The target is a probable transcription regulator protein from Betaproteobacteria.

Target sequence: MDRLTSLRVFQTIGETGSFSAAAERLGLSAAMASKHVHALEQQLGTRLFQRTTRRVSLTEAGQDYARRIALVLAQLEEADAAAMQQSVDIRGRVRLSAPISFGMRVLGGWLAGLAARYPQLEVELELSDRQVDLIDEGFDLALRITTTPLADGIVARPLARFDLLLCASPAYLEQAGTPQVPADLSQHACLRYSLYPQGTDWRLRLADGSECRVPVSGPLTANNGDVLVQAACTGMGIIYQPRFLVETHLQQGTLRLLFDSLPVRQAEVYAVYPARRHLPARVRVLVEHLRERLAGDCAGTVAQV

Starting minibinder sequence: MKTLAERMREKLREYEGKATEDEREMVDIFKELIRMYEAEGYTEESDKEIRSLLERYGEDFPEMYEILKKALN

Computed backbone of the complex, before any changes:
Amino acid sequence: MDRLTSLRVFQTIGETGSFSAAAERLGLSAAMASKHVHALEQQLGTRLFQRTTRRVSLTEAGQDYARRIALVLAQLEEADAAAMQQSVDIRGRVRLSAPISFGMRVLGGWLAGLAARYPQLEVELELSDRQVDLIDEGFDLALRITTTPLADGIVARPLARFDLLLCASPAYLEQAGTPQVPADLSQHACLRYSLYPQGTDWRLRLADGSECRVPVSGPLTANNGDVLVQAACTGMGIIYQPRFLVETHLQQGTLRLLFDSLPVRQAEVYAVYPARRHLPARVRVLVEHLRERLAGDCAGTVAQV
Amino acid sequence: MKTLAERMREKLREYEGKATEDEREMVDIFKELIRMYEAEGYTEESDKEIRSLLERYGEDFPEMYEILKKALN
């Protein structure tokens, strides 16, 4: 079995949750896709997939392998793009959608380096916390942040991940007490992010690596993290937010980290674009530029995937 | 004398009416595999490959596996 094809079948099944859907996307039969996966698992000596319901899901080994293979396939795409760039003048406009706070606090520095590298490339950046429809709204690319696997039928490339941190101001903690265990959060004012996929439950990792869920409530729910951080700084309650939003406040002492002895959960940043046979070179080079810049920035605020 | 492909098709027909929605994809995959091996001709490698695939995916669908395994004997 061709190894590169087997890796792409593996990746696509992980994205679609179905052998048949992956096969259709790749122009293979479902039987051939199943043979590719089996051959790959045999070569590795481990199972990468399991069935838990109607859908195929990754094993723990499969999840690790998928993250590593995404980087390998991204490097291959970068090599192809570099070769293509020698024969193609990079120019034109790319419409990029990104989350508001991520755009404001992380993306600005990267775009300046892009202009020096590709002076004929124009980037139109639109910041929004709703998930835009790429095709209907005419976006070439979107950045999306999630703690869960992306939906089926979306082509996605991982760019980075960052820690999710529980914080509150010293003034709030003096008034309300410091929660000692995750269950205590149900007795506190918790400022909720309305786009959190788990609804009103906050998920934390325990010392043994297992996950617990705590139902939370509080006086504020918002669809943007900057507002929640400001409210937390005034003493309004506890927040559960990305490191890039709270790092300065933690350093200054206006917010205090909670449960700092527990493992942190991470969110992943993806570049998302339509599944098409011919991705425009200008979009490809923008994705690669972002990937390179995130690798350079991961040590402090945003971790490399 | 029945070939492996004929025995497998018989067991797939026997099970198809009982297959859950979750099993349907795998039933269809095995039907296609049999068609592919028929087109390529029977070999010792083909037999070994079918057995390996059935064992691997049978771990997720033990009822289907037990029925299809009978065709291999």
């Amino acid at each position: 079995m061709d190894r590169l094809t087997s890796l792409r079948v593996f990746q696509t099944i992980g994205e679609t949750g179905s052998f048949s859907a992956a096969a259709e996307r790749l122009g293979l039969s479902a039987a051939m896709a199943s043979k590719h996966v089996h051959a790959l698992e045999q070569q590795l000596g481990t199972r990468l997939f399991q069935r838990t319901t109607r859908r195929v899901s990754l094993t723990e080994a499969g999840q690790d392998y998928a993250r590593r293979i995404a980087l390998v396939l991204a490097q291959l795409e970068e090599a192809d793009a570099a070769a293509m760039q020698q024969s193609v003048d990079i120019r034109g406009r790319v419409r990029l959608s990104a989350p508001i706070s991520f755009g404001m606090r992380v993306l600005g520095g990267w775009l300046a380096g892009l202009a020096a590298r590709y002076p004929q490339l124009e980037v139109e950046l639109e910041l929004s916390d709703r998930q835009v429809d790429l095709i209907d709204e005419g976006f070439d690319l979107a950045l999306r942040i999630t703690t869960t696997p992306l939906a089926d039928g979306i082509v996605a490339r991982p760019l980075a991940r960052f820690d999710l941190l529980l914080c509150a101001s010293p003034a709030y903690l003096e008034q309300a007490g410091t929660p000692q265990v995750p269950a205590d959060l149900s007795q506190h004012a918790c400022l909720r992010y309305s786009l959190y996929p788990q609804g009103t439950d906050w998920r934390l990792r325990l010392a043994d690596g297992s996950e617990c869920r705590v139902p939370v409530s509080g006086p504020l729910t918002a669809n943007n993290g900057d507002v929640l951080v400001q409210a937390a700084c005034t003493g309004m309650g506890i927040i559960y937010q990305p490191r890039f939003l709270v790092e300065t406040h933690l350093q200054q002492g206006t917010l205090r980290l909670l449960f700092d002895s527990l493992p942190v959960r991470q969110a992943e940043v993806y570049a998302v674009y339509p599944a098409r046979r011919h991705l425009p070179a200008r979009v490809r080079v923008l994705v690669e530029h972002l990937r390179e810049r995130l690798a350079g920035d991961c040590a402090g605020t945003v971790a490399q995937v | 004398m029945k070939t492996l492909a004929e025995r497998m098709r018989e067991k797939l027909r026997e099970y198809e009416g009982k297959a859950t929605e979750d099993e349907r994809e795998m039933v269809d995959i095995f039907k296609e595999l049999i068609r592919m091996y028929e087109a390529e001709g029977y070999t010792e490698e083909s037999d070994k490959e079918i057995r390996s695939l059935l064992e691997r995916y049978g771990e997720d669908f033990p009822e289907m596996y037990e029925i299809l395994k009978k065709a291999l004997n």

Every structure and outcome here is computed, not measured, with each effect judged by comparing predicted interfaces.

## L53E

If L53E goes into the binder, is the modelled complex more or less stable? Less stable. Leu53, in the binder's third helix, lies against the target's Lys35 and His38, and with glutamate there the binder cannot be placed reliably. A nearby lysine may seem to invite an acid, but this spot probably needs leucine's nonpolar surface.

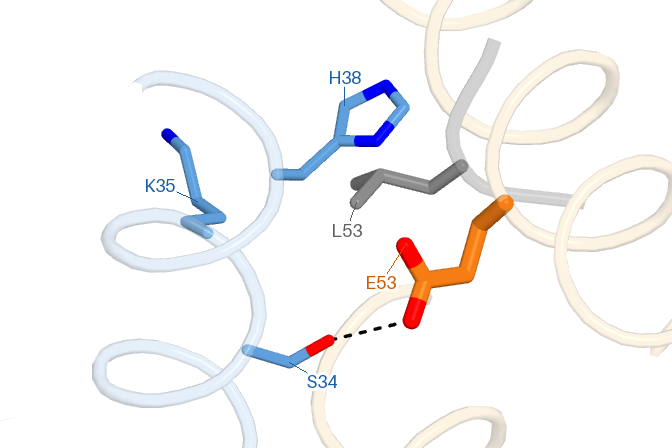
L53E beside target Ser34, Lys35 and His38, with the old side chain gray, the new one orange and the target's residues blue. In every panel, a dashed line is a polar contact in that particular model; some don't hold up in repeat predictions, and the text doesn't count them.

## D22Q

Is the D22Q mutant predicted to be a weaker or stronger partner? Apparently neither. Asp22, in the binder's second helix, touches target Thr53. Glutamine hydrogen-bonds to that residue's backbone and rests on target Arg54, while binder Met36 meets target Met32. The new contacts bring no clear benefit, and Asp22 stays.

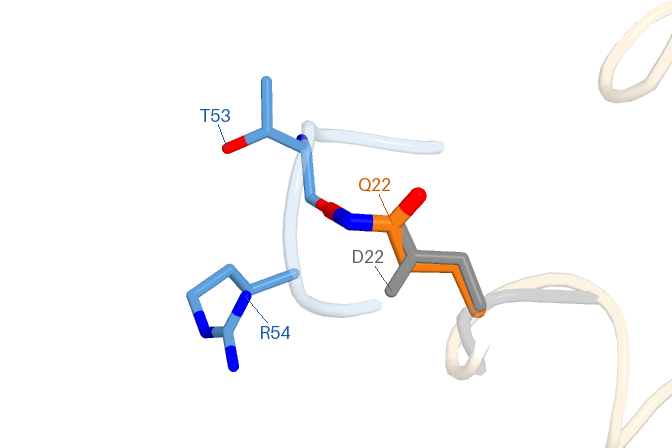
D22Q with target Thr53 and Arg54.

## M36F

Which way does the computed affinity move with M36F? Downward. Met36, in the binder's second helix, only grazes target Ser29, Ala31, Met32 and Lys35, yet the mutant has no dependable bound position. A rigid ring may fit poorly where flexible methionine can bend aside.

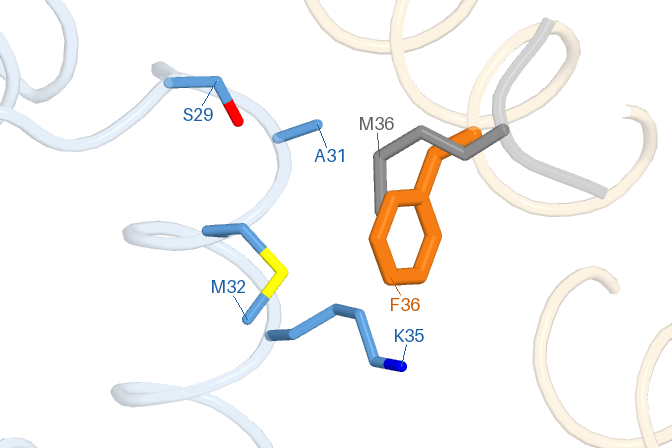
M36F with target Ser29, Ala31, Met32 and Lys35.

## Y57R

Is the Y57R mutant expected to bind more strongly than the best design so far? No, more weakly. Tyr57, in the binder's third helix, presses against target Phe19 and Ser34 and hydrogen-bonds to the latter's backbone. With arginine the arrangement becomes uncertain, perhaps because a flexible, charged chain cannot reproduce the fit of the ring and its hydroxyl.

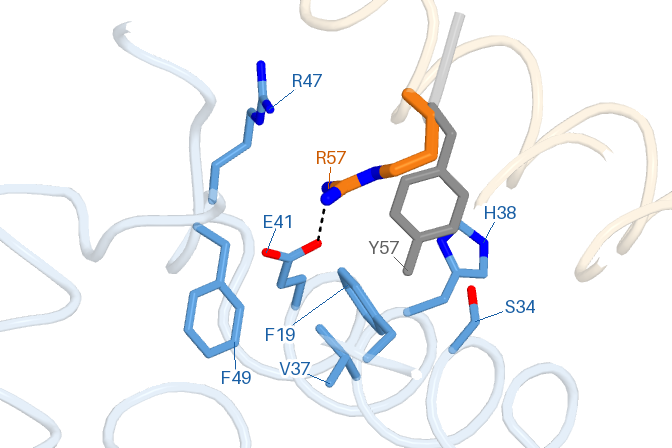
Y57R among target residues including Phe19, Ser34, His38 and Glu41.

## I29M and S52D

Relative to the best design so far, is the mutant with I29M and S52D a tighter or looser binder in the prediction? Looser. In the binder's second helix, Ile29 sits against target Phe19 and Ala30, and in its third, Ser52 hydrogen-bonds to target His38. The mutant gives no trustworthy picture of the complex, and either mutation or both could be responsible.

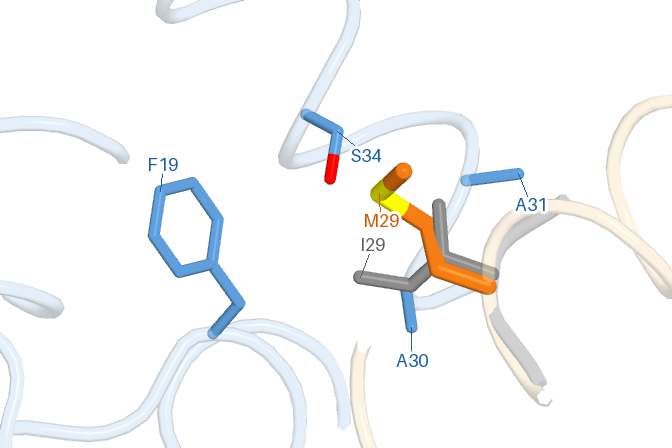
I29M with target Phe19, Ala30, Ala31 and Ser34.

## E32V

With E32V in the binder, is the predicted complex more or less stable? Less stable. Glu32, in the binder's second helix, hydrogen-bonds to target Ser29 and the backbone of target Ala31. Valine's side chain can make neither bond, which may explain why the mutant's placement is unclear.

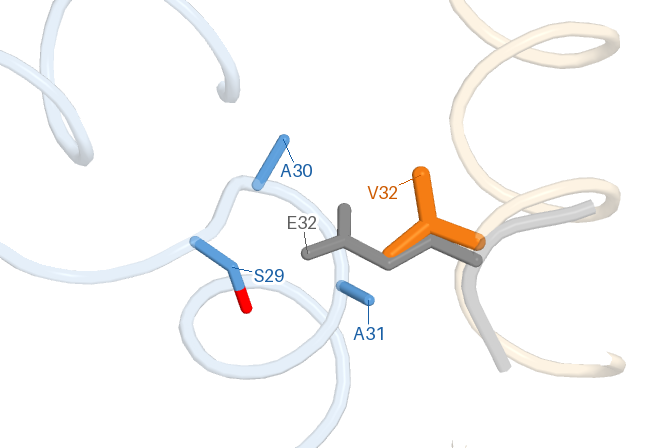
E32V with target Ser29, Ala30 and Ala31.

## E59T

Does E59T make a weaker or stronger partner in the model? Stronger, it appears, and the mutation is kept. Glu59, in the binder's third helix, forms a salt bridge with target Arg47, which threonine hardly reaches. Meanwhile binder Tyr57 gains contact with target His38 and a hydrogen bond to its backbone. That adjustment may outweigh the lost bridge, though the contacts leave the cause uncertain.

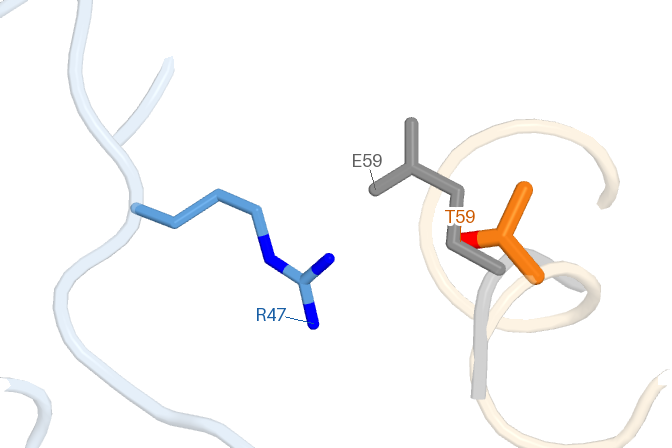
E59T with target Arg47.

## S52F and L53M

Where does the predicted affinity go with S52F and L53M together? Sharply downward. Binder Ser52 now hydrogen-bonds to target His38 and Gln42, while its neighbor Leu53 rests on target Lys35 and His38. No reliable complex emerges for the mutant. Phenylalanine removes a hydroxyl and adds bulk, and methionine gives up leucine's branched shape, but their effects cannot be separated.

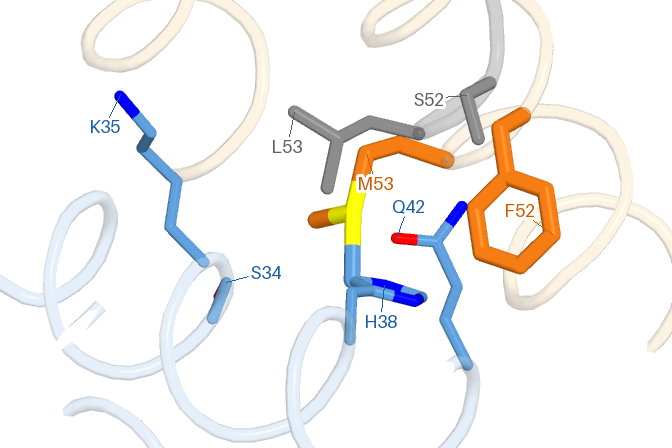
S52F and L53M with target Ser34, Lys35, His38 and Gln42.

## D60M

Is the D60M mutant predicted to bind more strongly than the best design so far? Yes, far more strongly, and it is carried forward. Asp60, at the end of the binder's third helix, pairs with target Arg47 and touches Arg51. Methionine instead lies across Phe49, Gln50 and Val56 on the target's strands, and covering this partly nonpolar patch plausibly drives the gain.

Other contacts shift too. Target Arg51 changes its salt-bridge partner from binder Glu25 to Asp22, binder Glu25 and Met26 settle against target Phe19, and binder Tyr57 lets go of target His38.

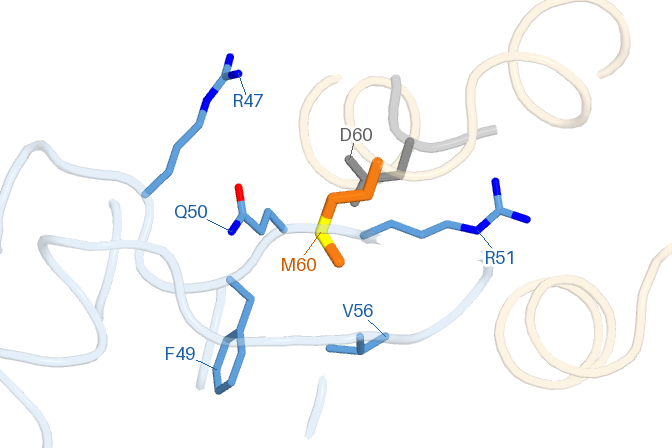
D60M with target Arg47, Phe49, Gln50, Arg51 and Val56.

## T59E and F61Y

Compared with the best design so far, is modelled binding tighter or looser with T59E and F61Y? Tighter, and both are kept. Binder Glu59 returns, restoring its salt bridge to target Arg47. In the loop after the binder's third helix, Tyr61 leans on target Arg51 as phenylalanine does before the mutation. Binder Glu40 gains a salt bridge to target Lys35, and binder Met60 trades target Phe49 for Arg51.

Neither mutation can be credited alone. Since removing Glu59 helps in the earlier design, either its value depends on its neighbors or Tyr61 more than covers its cost.

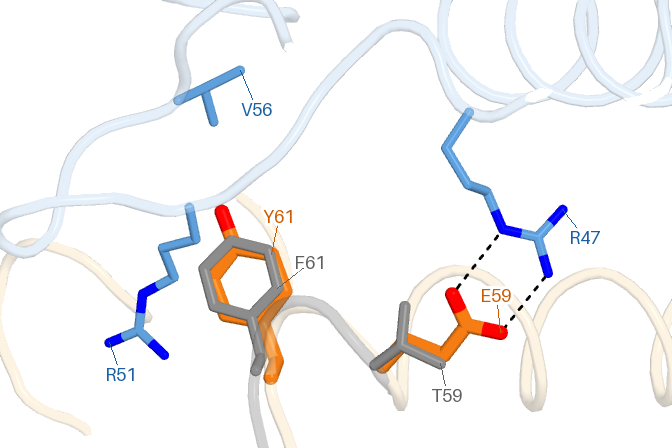
T59E and F61Y with target Arg47, Arg51 and Val56.

## L53K

If the binder takes on L53K, is the computed complex more or less stable? Much less stable. Lysine touches target Lys35 and His38 just as leucine does, but binder Glu40 and Glu49 both lose their salt bridges to Lys35. The added positive charge probably disturbs that network. Together with L53E, this suggests that neither charge suits the position.

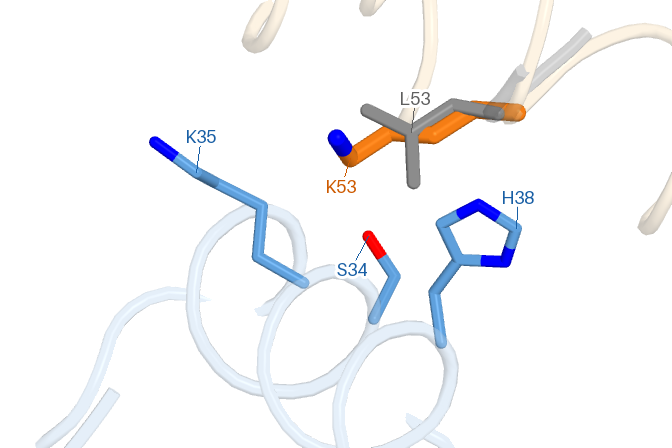
L53K with target Ser34, Lys35 and His38.

## I29T

Is the I29T mutant expected to be a weaker or stronger partner? Weaker, it appears. Binder Ile29 touches both Phe19 and Ala30 of the target, whereas the smaller, more polar threonine reaches only Ala30. Binder Glu32 gains a hydrogen bond to the backbone of target Ala31, but binder Glu40 loses its bridge to target Lys35. Reduced nonpolar contact with the Phe19 ring is a likely cost.

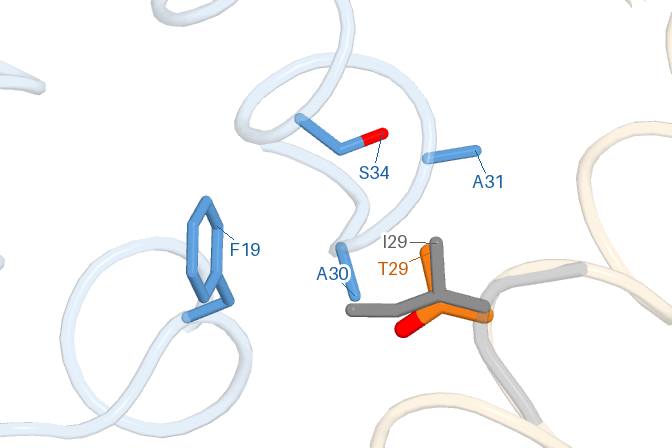
I29T with target Phe19, Ala30, Ala31 and Ser34.

## R56F

In which direction does R56F move the modelled affinity? Downward. Arg56, in the binder's third helix, forms a salt bridge with target Glu41 and a hydrogen bond to the backbone of target Phe49, despite sitting near the target's positively charged Arg47. Phenylalanine contacts target His38, Glu41 and Arg47, and its backbone hydrogen-bonds to Arg47. Arginine's two polar links seem to be worth more than relief from the like charge.

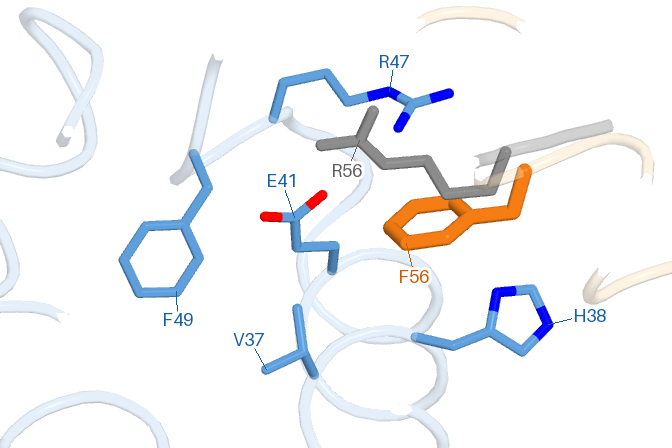
R56F with target Val37, His38, Glu41, Arg47 and Phe49.

## E25D

Does the E25D mutant surpass the best design so far in predicted binding? No, it is about equivalent, so Glu25 stays. From the binder's second helix, glutamate lies along target Ser18, Phe19 and Ser20 and hydrogen-bonds to each. The shorter aspartate keeps only the bonds to Ser20. The contacts do not explain why this loss is tolerated.

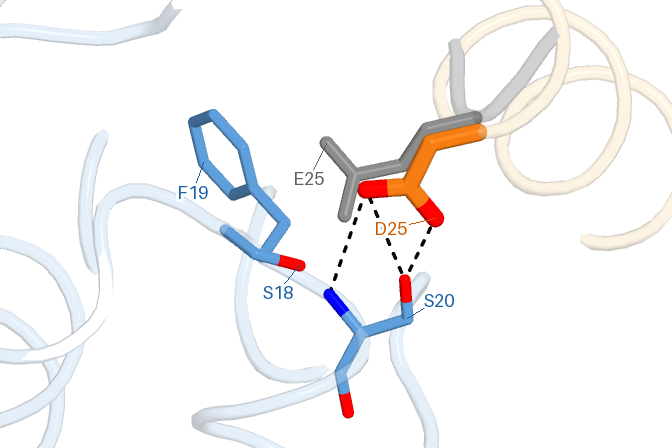
E25D with target Ser18, Phe19 and Ser20.

## Y57L

Against the best design so far, is the Y57L mutant computed to bind more tightly or more loosely? Far more loosely. Binder Tyr57 touches target Phe19 and Ser34 and bonds to the Ser34 backbone, while leucine makes no lasting contact with the target. Binder Glu25 also stops resting on target Ser18, and binder Met60 swaps target Val56 for Phe49. As with Y57R, the position seems to need tyrosine's particular shape and chemistry.

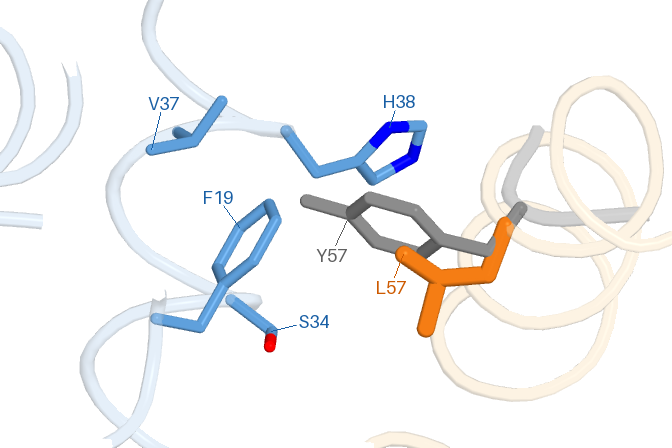
Y57L with target Phe19, Ser34, Val37 and His38.

## The best design overall

Which design comes out ahead? The one carrying D60M and F61Y, with binder position 59 back at its original glutamate. It is predicted to bind far better than the starting design, and its interface is modelled with confidence.

Final sequence: MKTLAERMREKLREYEGKATEDEREMVDIFKELIRMYEAEGYTEESDKEIRSLLERYGEMYPEMYEILKKALN

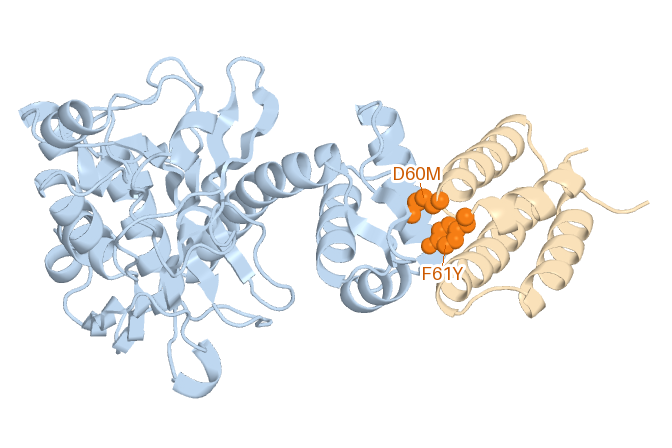
The whole final complex, with the target pale blue, the binder pale orange and the side chains changed by D60M and F61Y as orange spheres.

## What the target wants

What do the predictions favor? They favor an uncharged core on the binder's second and third helices: isoleucine at 29 against target Phe19 and Ala30, leucine at 53 against target Lys35 and His38, and tyrosine at 57 against target Phe19 and Ser34. The clearest gain comes from methionine at 60, reaching the target's strands around Gln50 and Val56.

Around that core they favor polar partners, with binder Arg56 paired to target Glu41, binder Glu40 and Glu49 to target Lys35, and binder Glu32 beside target Ala31. Binder Glu59 and Tyr61 are supported only as a pair, while glutamine at 22 and aspartate at 25 are tolerated.

They disfavor a charge at binder position 53, arginine or leucine at 57, threonine at 29, valine at 32, and phenylalanine at 36 or 56. Both mutants that replace binder Ser52 also fare worse, though each carries another mutation that may be the cause.